Designing a nanobody against a Roseivirga pacifica GIY-YIG nuclease

The binder covers a surface made of a short strand, the loop leading into it, nearby helices and the tail of the target, a GIY-YIG nuclease family protein from Roseivirga pacifica. The binder is a nanobody, a single antibody domain with three binding loops, CDR1 to CDR3. All structures and outcomes here are computed from models of the complex, and none is measured.

Target sequence: MFFVYVLVSKVDLSTYVGFTSDLEARLKRHNAGETKSLRSKIPLVIAYYEAYRTQEMAIAREQELKKNRSAKERLFNRIFPNGPFV

Starting nanobody: QVQLVESGGGLVQAGGSLTLSCVASGRTLSTFGIGWFRQAPGKEREFVAAISVNGARINYADSVKGRFTISRDDAKNTVYLQMNSLKPEETAVYYCAADWSYIDPDDPDEYDYWGQGTQVTVSS

A model of the two together, with the target as the first chain:
């Protein structure tokens, strides 16, 4: 299974969309500072994820959420109706 | 889905002060990180200041540090930009913008929603 996930920062409530085959391992690497743009945002938690059977499906969904404002808005309205939270 | 409206622009002499307001409708501002950008005629849109969703992180352009202050009042659904010691080169249309992510707050391409802008004119 391949996962598209949304992180929330405990520090400033910023959000980040990514994909992985291993959610626990990926979250650990983010919180270890391996993603430069997120270093000031640690600690991070997983707020949401979707599972796909193929990597191509997960990549396509990740790109949709990153590039398509309406797709991102529809998801975030559902999972964050009053804004991001931890 | 959210609409942003700036106000408080106008004409001011160099060295003067203005306070800009950004008011949201359709959703609360507590949903978003908020940035201020400005665009002078013939120039690209320039980052001014940004404030995170919960106010815990604030970013300023180097050119405005110490003179401008961004703040938020979630009870009034408003973000403010206090501008002191204004310079003629700061004449521009000022825009507020909202971003779900607040990852790269100085990048205008990261912002999903934009206001119509308010004109600030600083006379020499």
């Amino acid at each position: 299974m391949f996962f598209v996930y949304v992180l929330v920062s405990k520090v400033d409530l910023s959000t980040y969309v990514g994909f992985t085959s291993d959610l626990e391992a990926r979250l650990k690497r983010h919180n270890a500072g391996e993603t430069k743009s997120l270093r000031s945002k640690i600690p991070l938690v997983i707020a949401y994820y979707e599972a796909y059977r193929t990597q191509e499906m997960a990549i396509a969904r990740e790109q949709e959420l990153k590039k398509n404002r309406s797709a991102k808005e529809r998801l975030f309205n559902r999972i964050f109706p009053n804004g991001p939270f931890v | 889905q959210v609409q942003l409206v700036e106000s408080g622009g106008g004409l001011v002499q160099a060295g003067g002060s203005l306070t800009l307001s950004c008011v949201a409708s359709g959703r609360t501002l507590s949903t978003f990180g908020i940035g201020w950008f400005r665009q002078a005629p013939g120039k690209e849109r320039e980052f001014v200041a940004a404030i995170s969703v919960n106010g815990a992180r604030i970013n300023y352009a180097d050119s405005v540090k110490g003179r401008f202050t961004i703040s938020r009042d979630d009870a009034k659904n408003t973000v403010y930009l206090q501008m002191n010691s204004l310079k003629p080169e700061e004449t521009a249309v000022y825009y507020c913008a909202a971003d779900w992510s607040y990852i790269d707050p100085d990048d205008p391409d990261e912002y999903d929603y934009w206001g119509q802008g308010t004109q600030v004119t600083v006379s020499s």

Residues are numbered sequentially along each chain, without an antibody numbering scheme. Each step makes replacements in the incumbent, the best design so far, and is compared with it.

1. What does T31S do in CDR1? It is predicted to be advantageous, and the variant becomes the incumbent. Threonine rests against target G83, whereas serine, a methyl group smaller, only grazes G83 and P84. Binder Q1 also loses its hydrogen bond to target N77. These lighter contacts do not explain the gain.

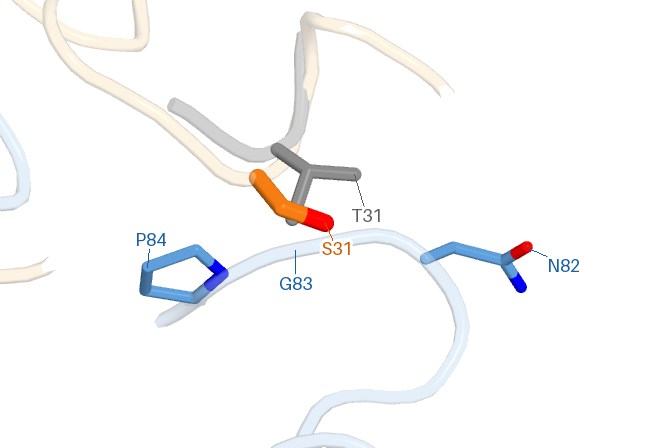
T31S beside target N82, G83 and P84, with the old side chain gray, the new one orange and target residues blue. These views use one predicted model apiece and draw its polar contacts as dashes; a bond that most other predictions lack is treated as absent in the text.

2. How does N54K/Y113F, in CDR2 and CDR3, fare? It comes out far behind in the prediction. In the incumbent, N54 hydrogen-bonds to the backbone of target V11 and lies against D12 and L13, while binder Y113 leans on target R69. The variant cannot be placed reliably on the target. The long, charged lysine or the missing tyrosine hydroxyl could be responsible.

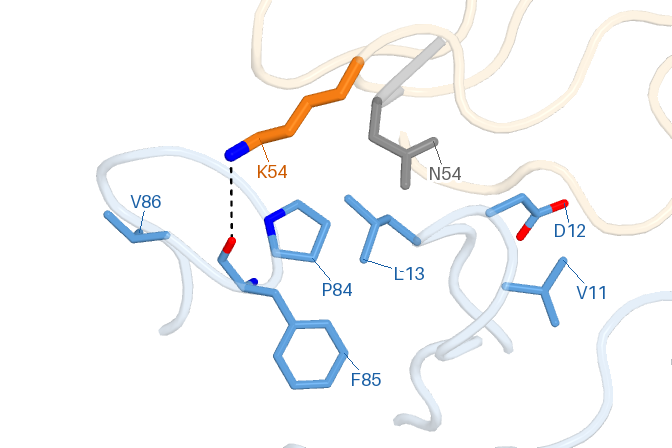
N54K near target V11, D12, L13, P84, F85 and V86.

3. What follows from Y102G in CDR3? The variant is expected to be a much weaker binder, and its position on the target is uncertain. Y102 hydrogen-bonds to target K41 through its backbone, which glycine could also do in principle. Trading a large ring for the most flexible residue may therefore cost the loop its shape.

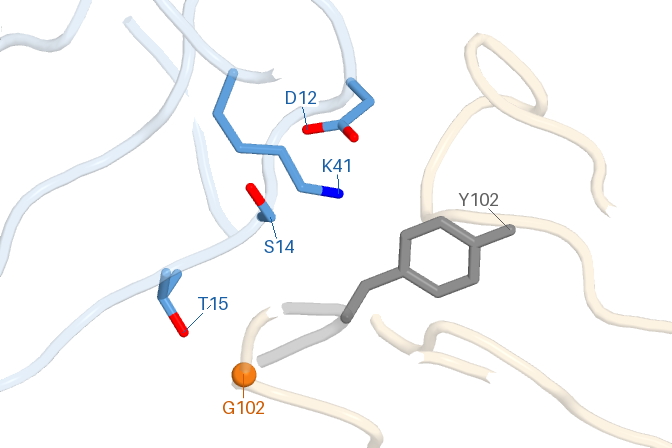
Y102G laid onto the incumbent's pose, with target D12, S14, T15 and K41.

4. And S101G/D112Q, both in CDR3? This pair is predicted to be severely damaging, with no dependable model of the complex. S101 bonds backbone to backbone with target T15 and also hydrogen-bonds to K72. Binder D112 lies against target R69 and bonds to it through its own backbone. Losing a hydroxyl or a negative charge beside these basic residues could matter, but the effects cannot be separated.

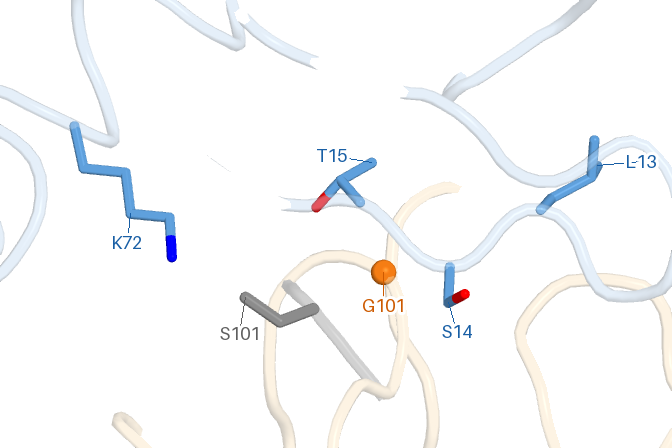
S101G laid onto the incumbent's pose, with target L13, S14, T15 and K72.

5. Does W100Y in CDR3 change anything? It is predicted to be tolerated, about level with the incumbent, which stays. Like tryptophan, tyrosine sits against target K72, E73 and F76 and keeps a backbone hydrogen bond to T15. Its single ring seems enough to cover the phenylalanine and the carbon stems of the two charged residues.

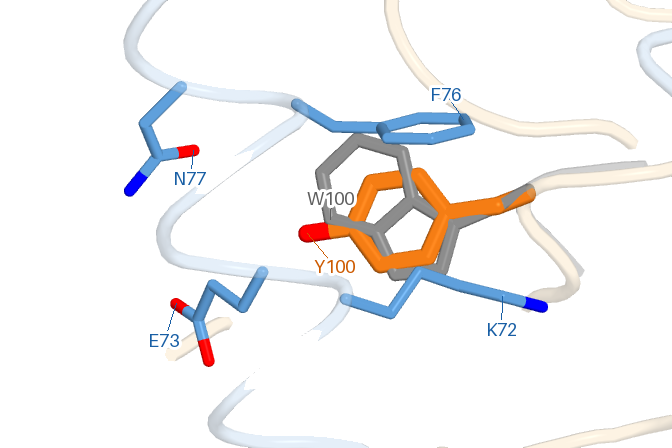
W100Y against target K72, E73, F76 and N77.

6. What about I103A, further along CDR3? The prediction puts it behind. Isoleucine packs against target T15, while alanine merely brushes K41. Elsewhere, binder D112 gains a salt bridge to target K72 and binder S101 loses its hydrogen bond to that lysine. A methyl group is probably too small to fill the space beside T15.

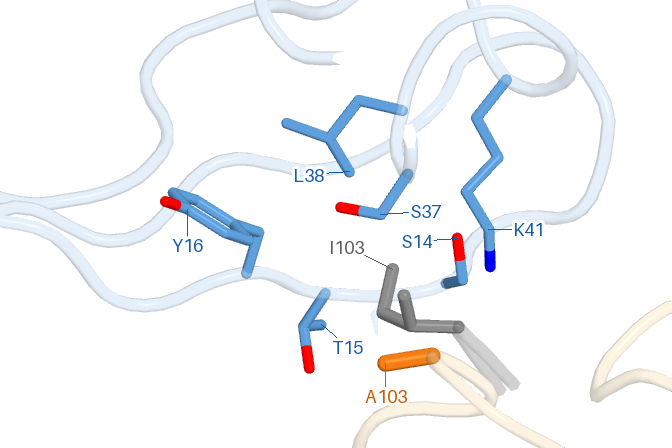
I103A among target S14, T15, Y16, S37, L38 and K41.

7. Where does L29I/D104E, in CDR1 and CDR3, lead? The variant is expected to be a stronger binder and takes over as the incumbent, carrying both replacements forward. Neither leucine nor isoleucine at 29 touches the target consistently, and both acids at 104 only skim target S37. The contacts offer no explanation, and neither replacement can be credited alone.

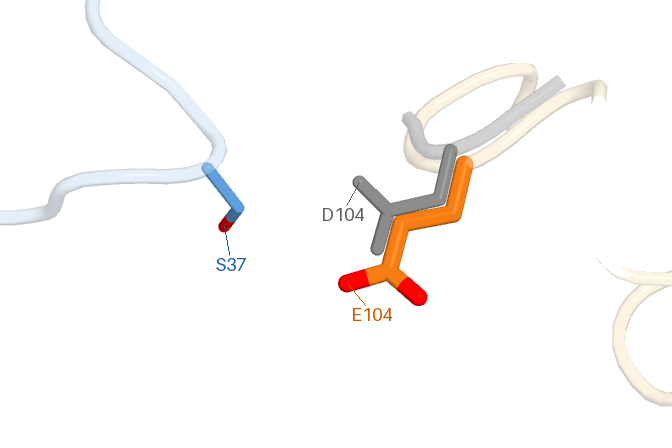
D104E near target S37.

8. How does Y102G behave in this new incumbent? Again it falls far behind in the prediction. The tyrosine still makes its backbone hydrogen bond to target K41, and the glycine variant again yields no trustworthy complex. The changes at 29 and 104 apparently leave the loop just as dependent on this residue.

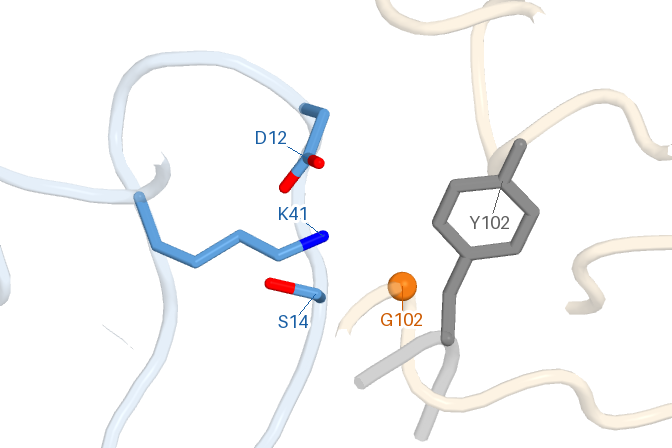
Y102G laid onto the incumbent's pose, with target D12, S14 and K41.

9. What comes of W100F/Y113M in CDR3? The predicted damage is large, and no clear binding arrangement emerges. W100 covers target K72, E73 and F76, while binder Y113 rests on target R69 and hydrogen-bonds to E73. Methionine has neither tyrosine's ring nor its hydroxyl, and phenylalanine is smaller than tryptophan with no polar group. Either change might undermine the hold on this helix.

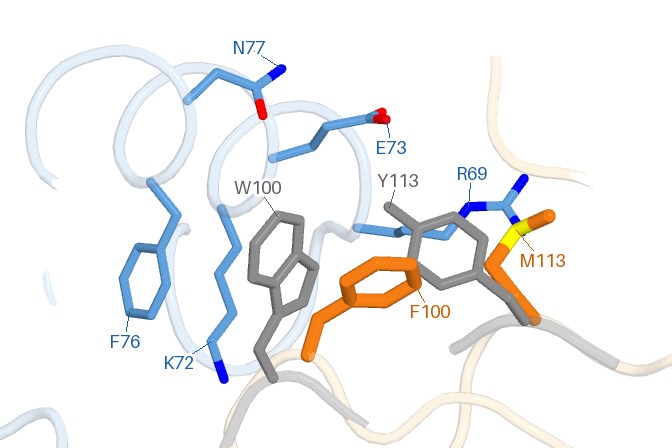
W100F/Y113M laid onto the incumbent's pose, with target R69, K72, E73, F76 and N77.

10. How does R57K/W100I, in CDR2 and CDR3, compare? A much weaker binder is expected, and the model cannot settle on its placement. R57 lies against target D12, forms a salt bridge with it and hydrogen-bonds to the backbone of S40. Lysine preserves the charge, whereas isoleucine at binder position 100 removes the flat ring over target K72, E73 and F76. That makes W100I a plausible cause, though it is not tested alone.

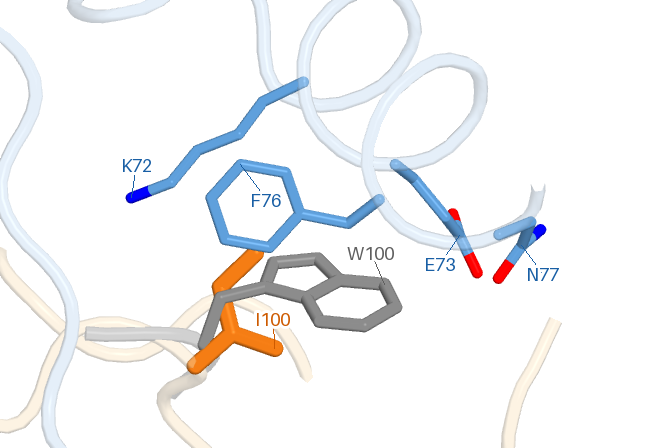
W100I near target K72, E73, F76 and N77.

11. What happens with R57T in CDR2? It comes out ahead in the prediction and becomes the incumbent. Threonine gives up arginine's salt bridge to target D12 and its bond to S40, but still packs against D12 and hydrogen-bonds to it. Binder A56 now touches target D12 too, and binder Y102 adds a backbone hydrogen bond to target S14, although binder N54 loses its bond to target V11. The shorter side chain may let the loops settle closer.

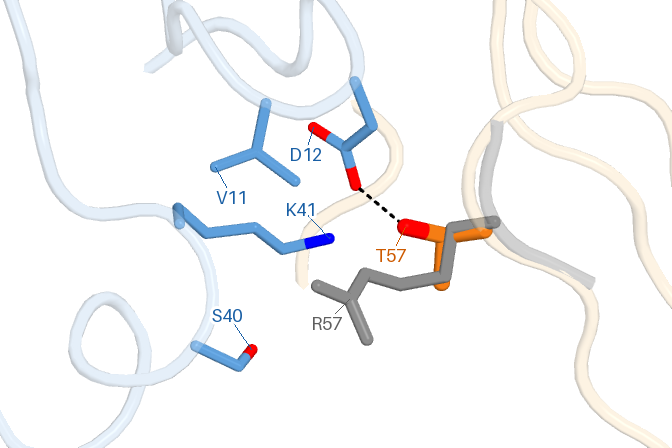
R57T with target V11, D12, S40 and K41.

12. What does S52T, also in CDR2, bring? It is predicted to be strongly damaging. Both serine and threonine sit against target D12, and binder I103 even gains contact with target K41. The extra methyl group may crowd a tight spot, but the contacts alone do not account for so large a loss.

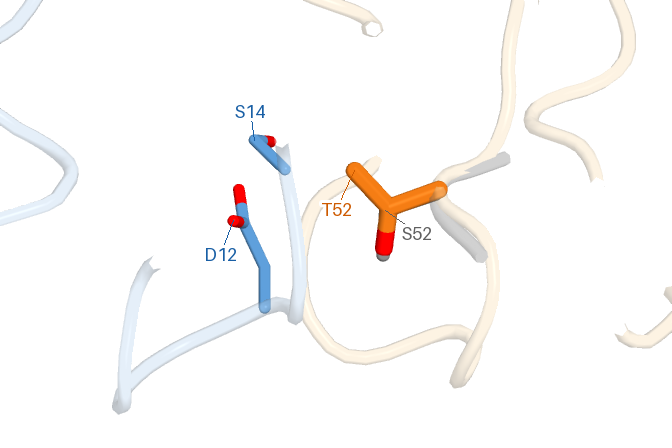
S52T beside target D12 and S14.

13. How does W100Y/Y102G in CDR3 turn out? It trails far behind in the prediction, with no convincing placement. In the incumbent, W100 lies on target K72, E73 and F76, and the backbone of binder Y102 bonds to target S14 and K41. In earlier designs W100Y alone is tolerated and Y102G alone is severely damaging, so the glycine is the likelier cause.

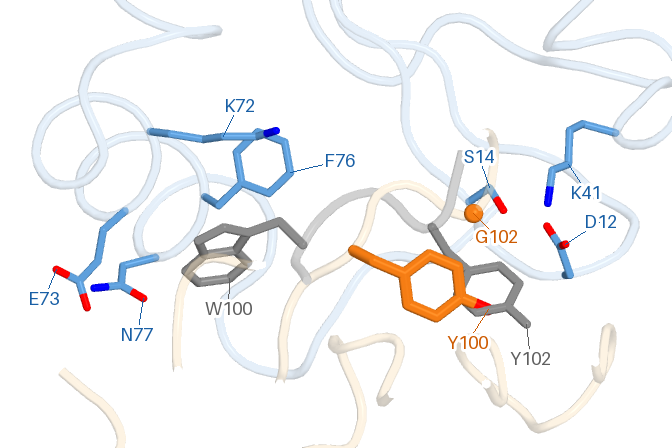
W100Y/Y102G laid onto the incumbent's pose, with target D12, S14, K41, K72, E73, F76 and N77.

14. Does R27K in CDR1 make a difference? The prediction is essentially unchanged, and the incumbent stays. Arginine hydrogen-bonds to target N77 and to the backbone of F80, while lysine keeps only the bond to N77. The second bond appears dispensable when a long, positive side chain remains.

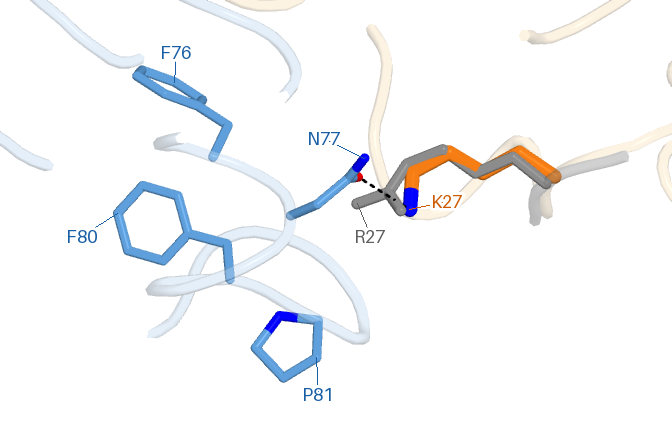
R27K near target F76, N77, F80 and P81.

15. What is the effect of E104N in CDR3? It is predicted to be tolerated, without displacing the incumbent. Glutamate has no consistent contact in this design, and asparagine only grazes target S37. A negative charge seems unnecessary at this edge of the interface.

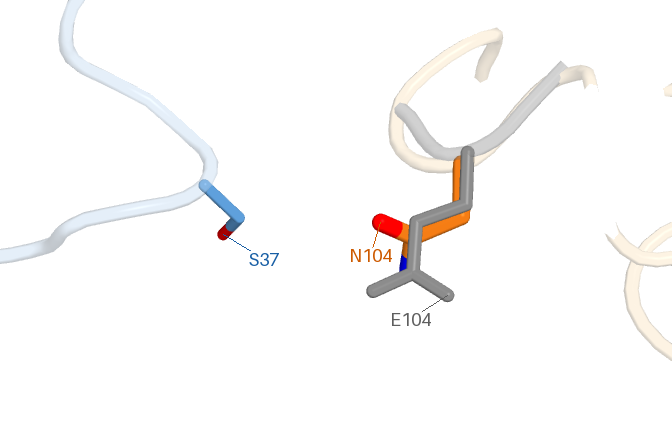
E104N near target S37.

16. And I34M/E104N, in CDR1 and CDR3? The pair comes out about even in the prediction and is not carried forward. Neither isoleucine nor methionine at 34 stays in touch with the target, and asparagine at 104 again brushes target S37. Binder N54 regains its hydrogen bond to the backbone of target V11, with no evident benefit.

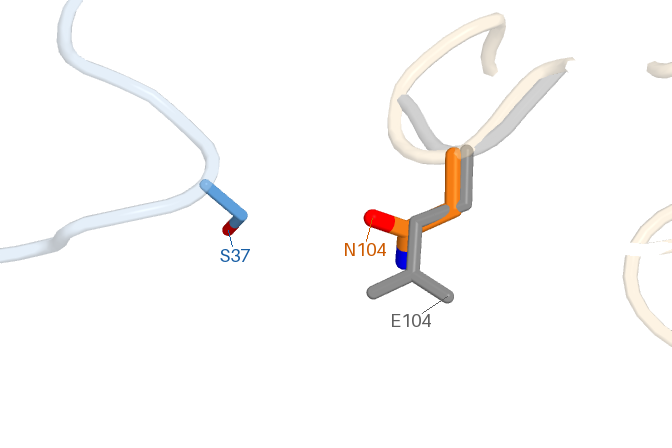
E104N, from the I34M/E104N variant, near target S37.

17. How does S52T/V53A in CDR2 do? This variant is expected to bind much more weakly. Position 52 still meets target D12, but alanine at 53 loses valine's hydrophobic contact with target L13 and P84. Binder R27 gains a hydrogen bond to the backbone of target P81. Since S52T alone brings a large predicted loss, the cost of V53A remains unknown.

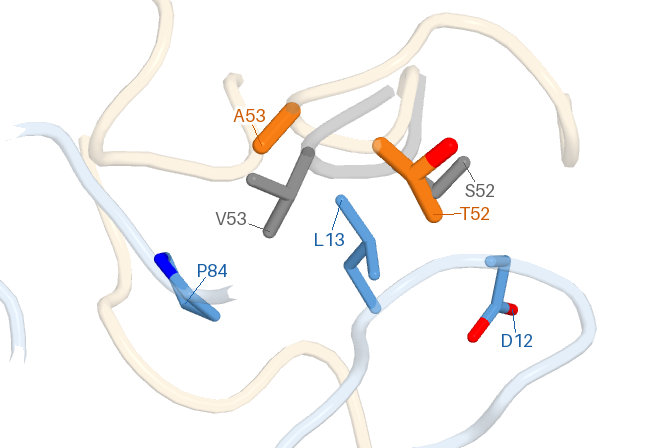
S52T/V53A with target D12, L13 and P84.

18. What results from S101P/I103V in CDR3? The prediction shows heavy damage and leaves the binder's position unresolved. S101 pairs its backbone with target T15 and also hydrogen-bonds to T15 and K72, while binder I103 packs against target T15 and L38. Proline lacks both a backbone NH and a hydroxyl, so it could disrupt those bonds. The shorter valine may contribute too.

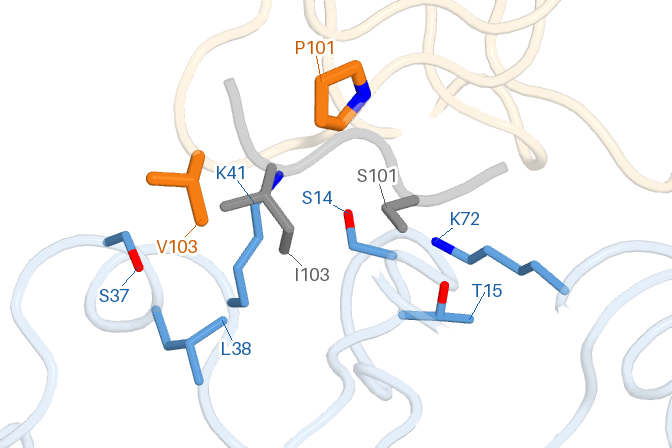
S101P/I103V laid onto the incumbent's pose, with target S14, T15, S37, L38, K41 and K72.

The best design overall is the incumbent from step 11, carrying L29I/T31S/R57T/D104E. It is predicted to be a far stronger binder than the starting nanobody, and its modeled interface is moderately confident.

Final nanobody: QVQLVESGGGLVQAGGSLTLSCVASGRTISSFGIGWFRQAPGKEREFVAAISVNGATINYADSVKGRFTISRDDAKNTVYLQMNSLKPEETAVYYCAADWSYIEPDDPDEYDYWGQGTQVTVSS

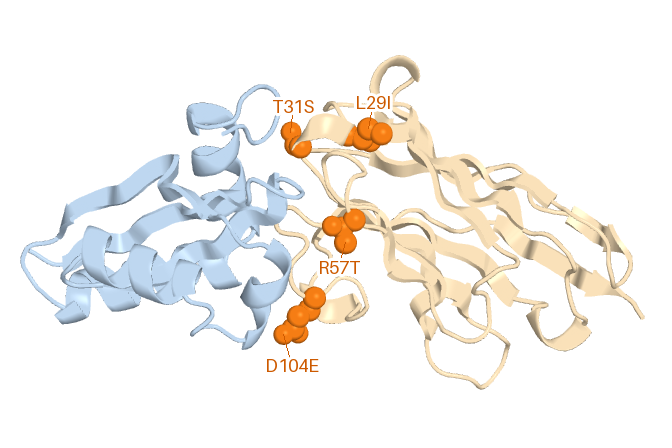
The whole final complex, with the target pale blue, the binder pale orange and side chains that differ from the start as orange spheres.

What does this target want from a binder? The predictions favor a CDR3 that lies along target S14 and T15 and reaches the helix bearing R69, K72, E73 and F76. That means tryptophan or tyrosine at binder position 100, tyrosine rather than glycine at 102, and a substantial hydrophobic side chain such as isoleucine, rather than alanine, at 103. Binder S101, D112 and Y113 supply hydrogen bonds and seem worth keeping, although they are only ever changed in pairs with other positions.

Around target D12, the predictions favor compact polar side chains in CDR2: serine at 52, where threonine is best avoided, and threonine over arginine at 57. Binder V53 and N54 cover target L13, though their separate importance is untested. In CDR1, serine is preferred at 31, and either arginine or lysine at 27 reaches target N77. Binder positions 34 and 104, with little or no contact, appear to leave room for variation.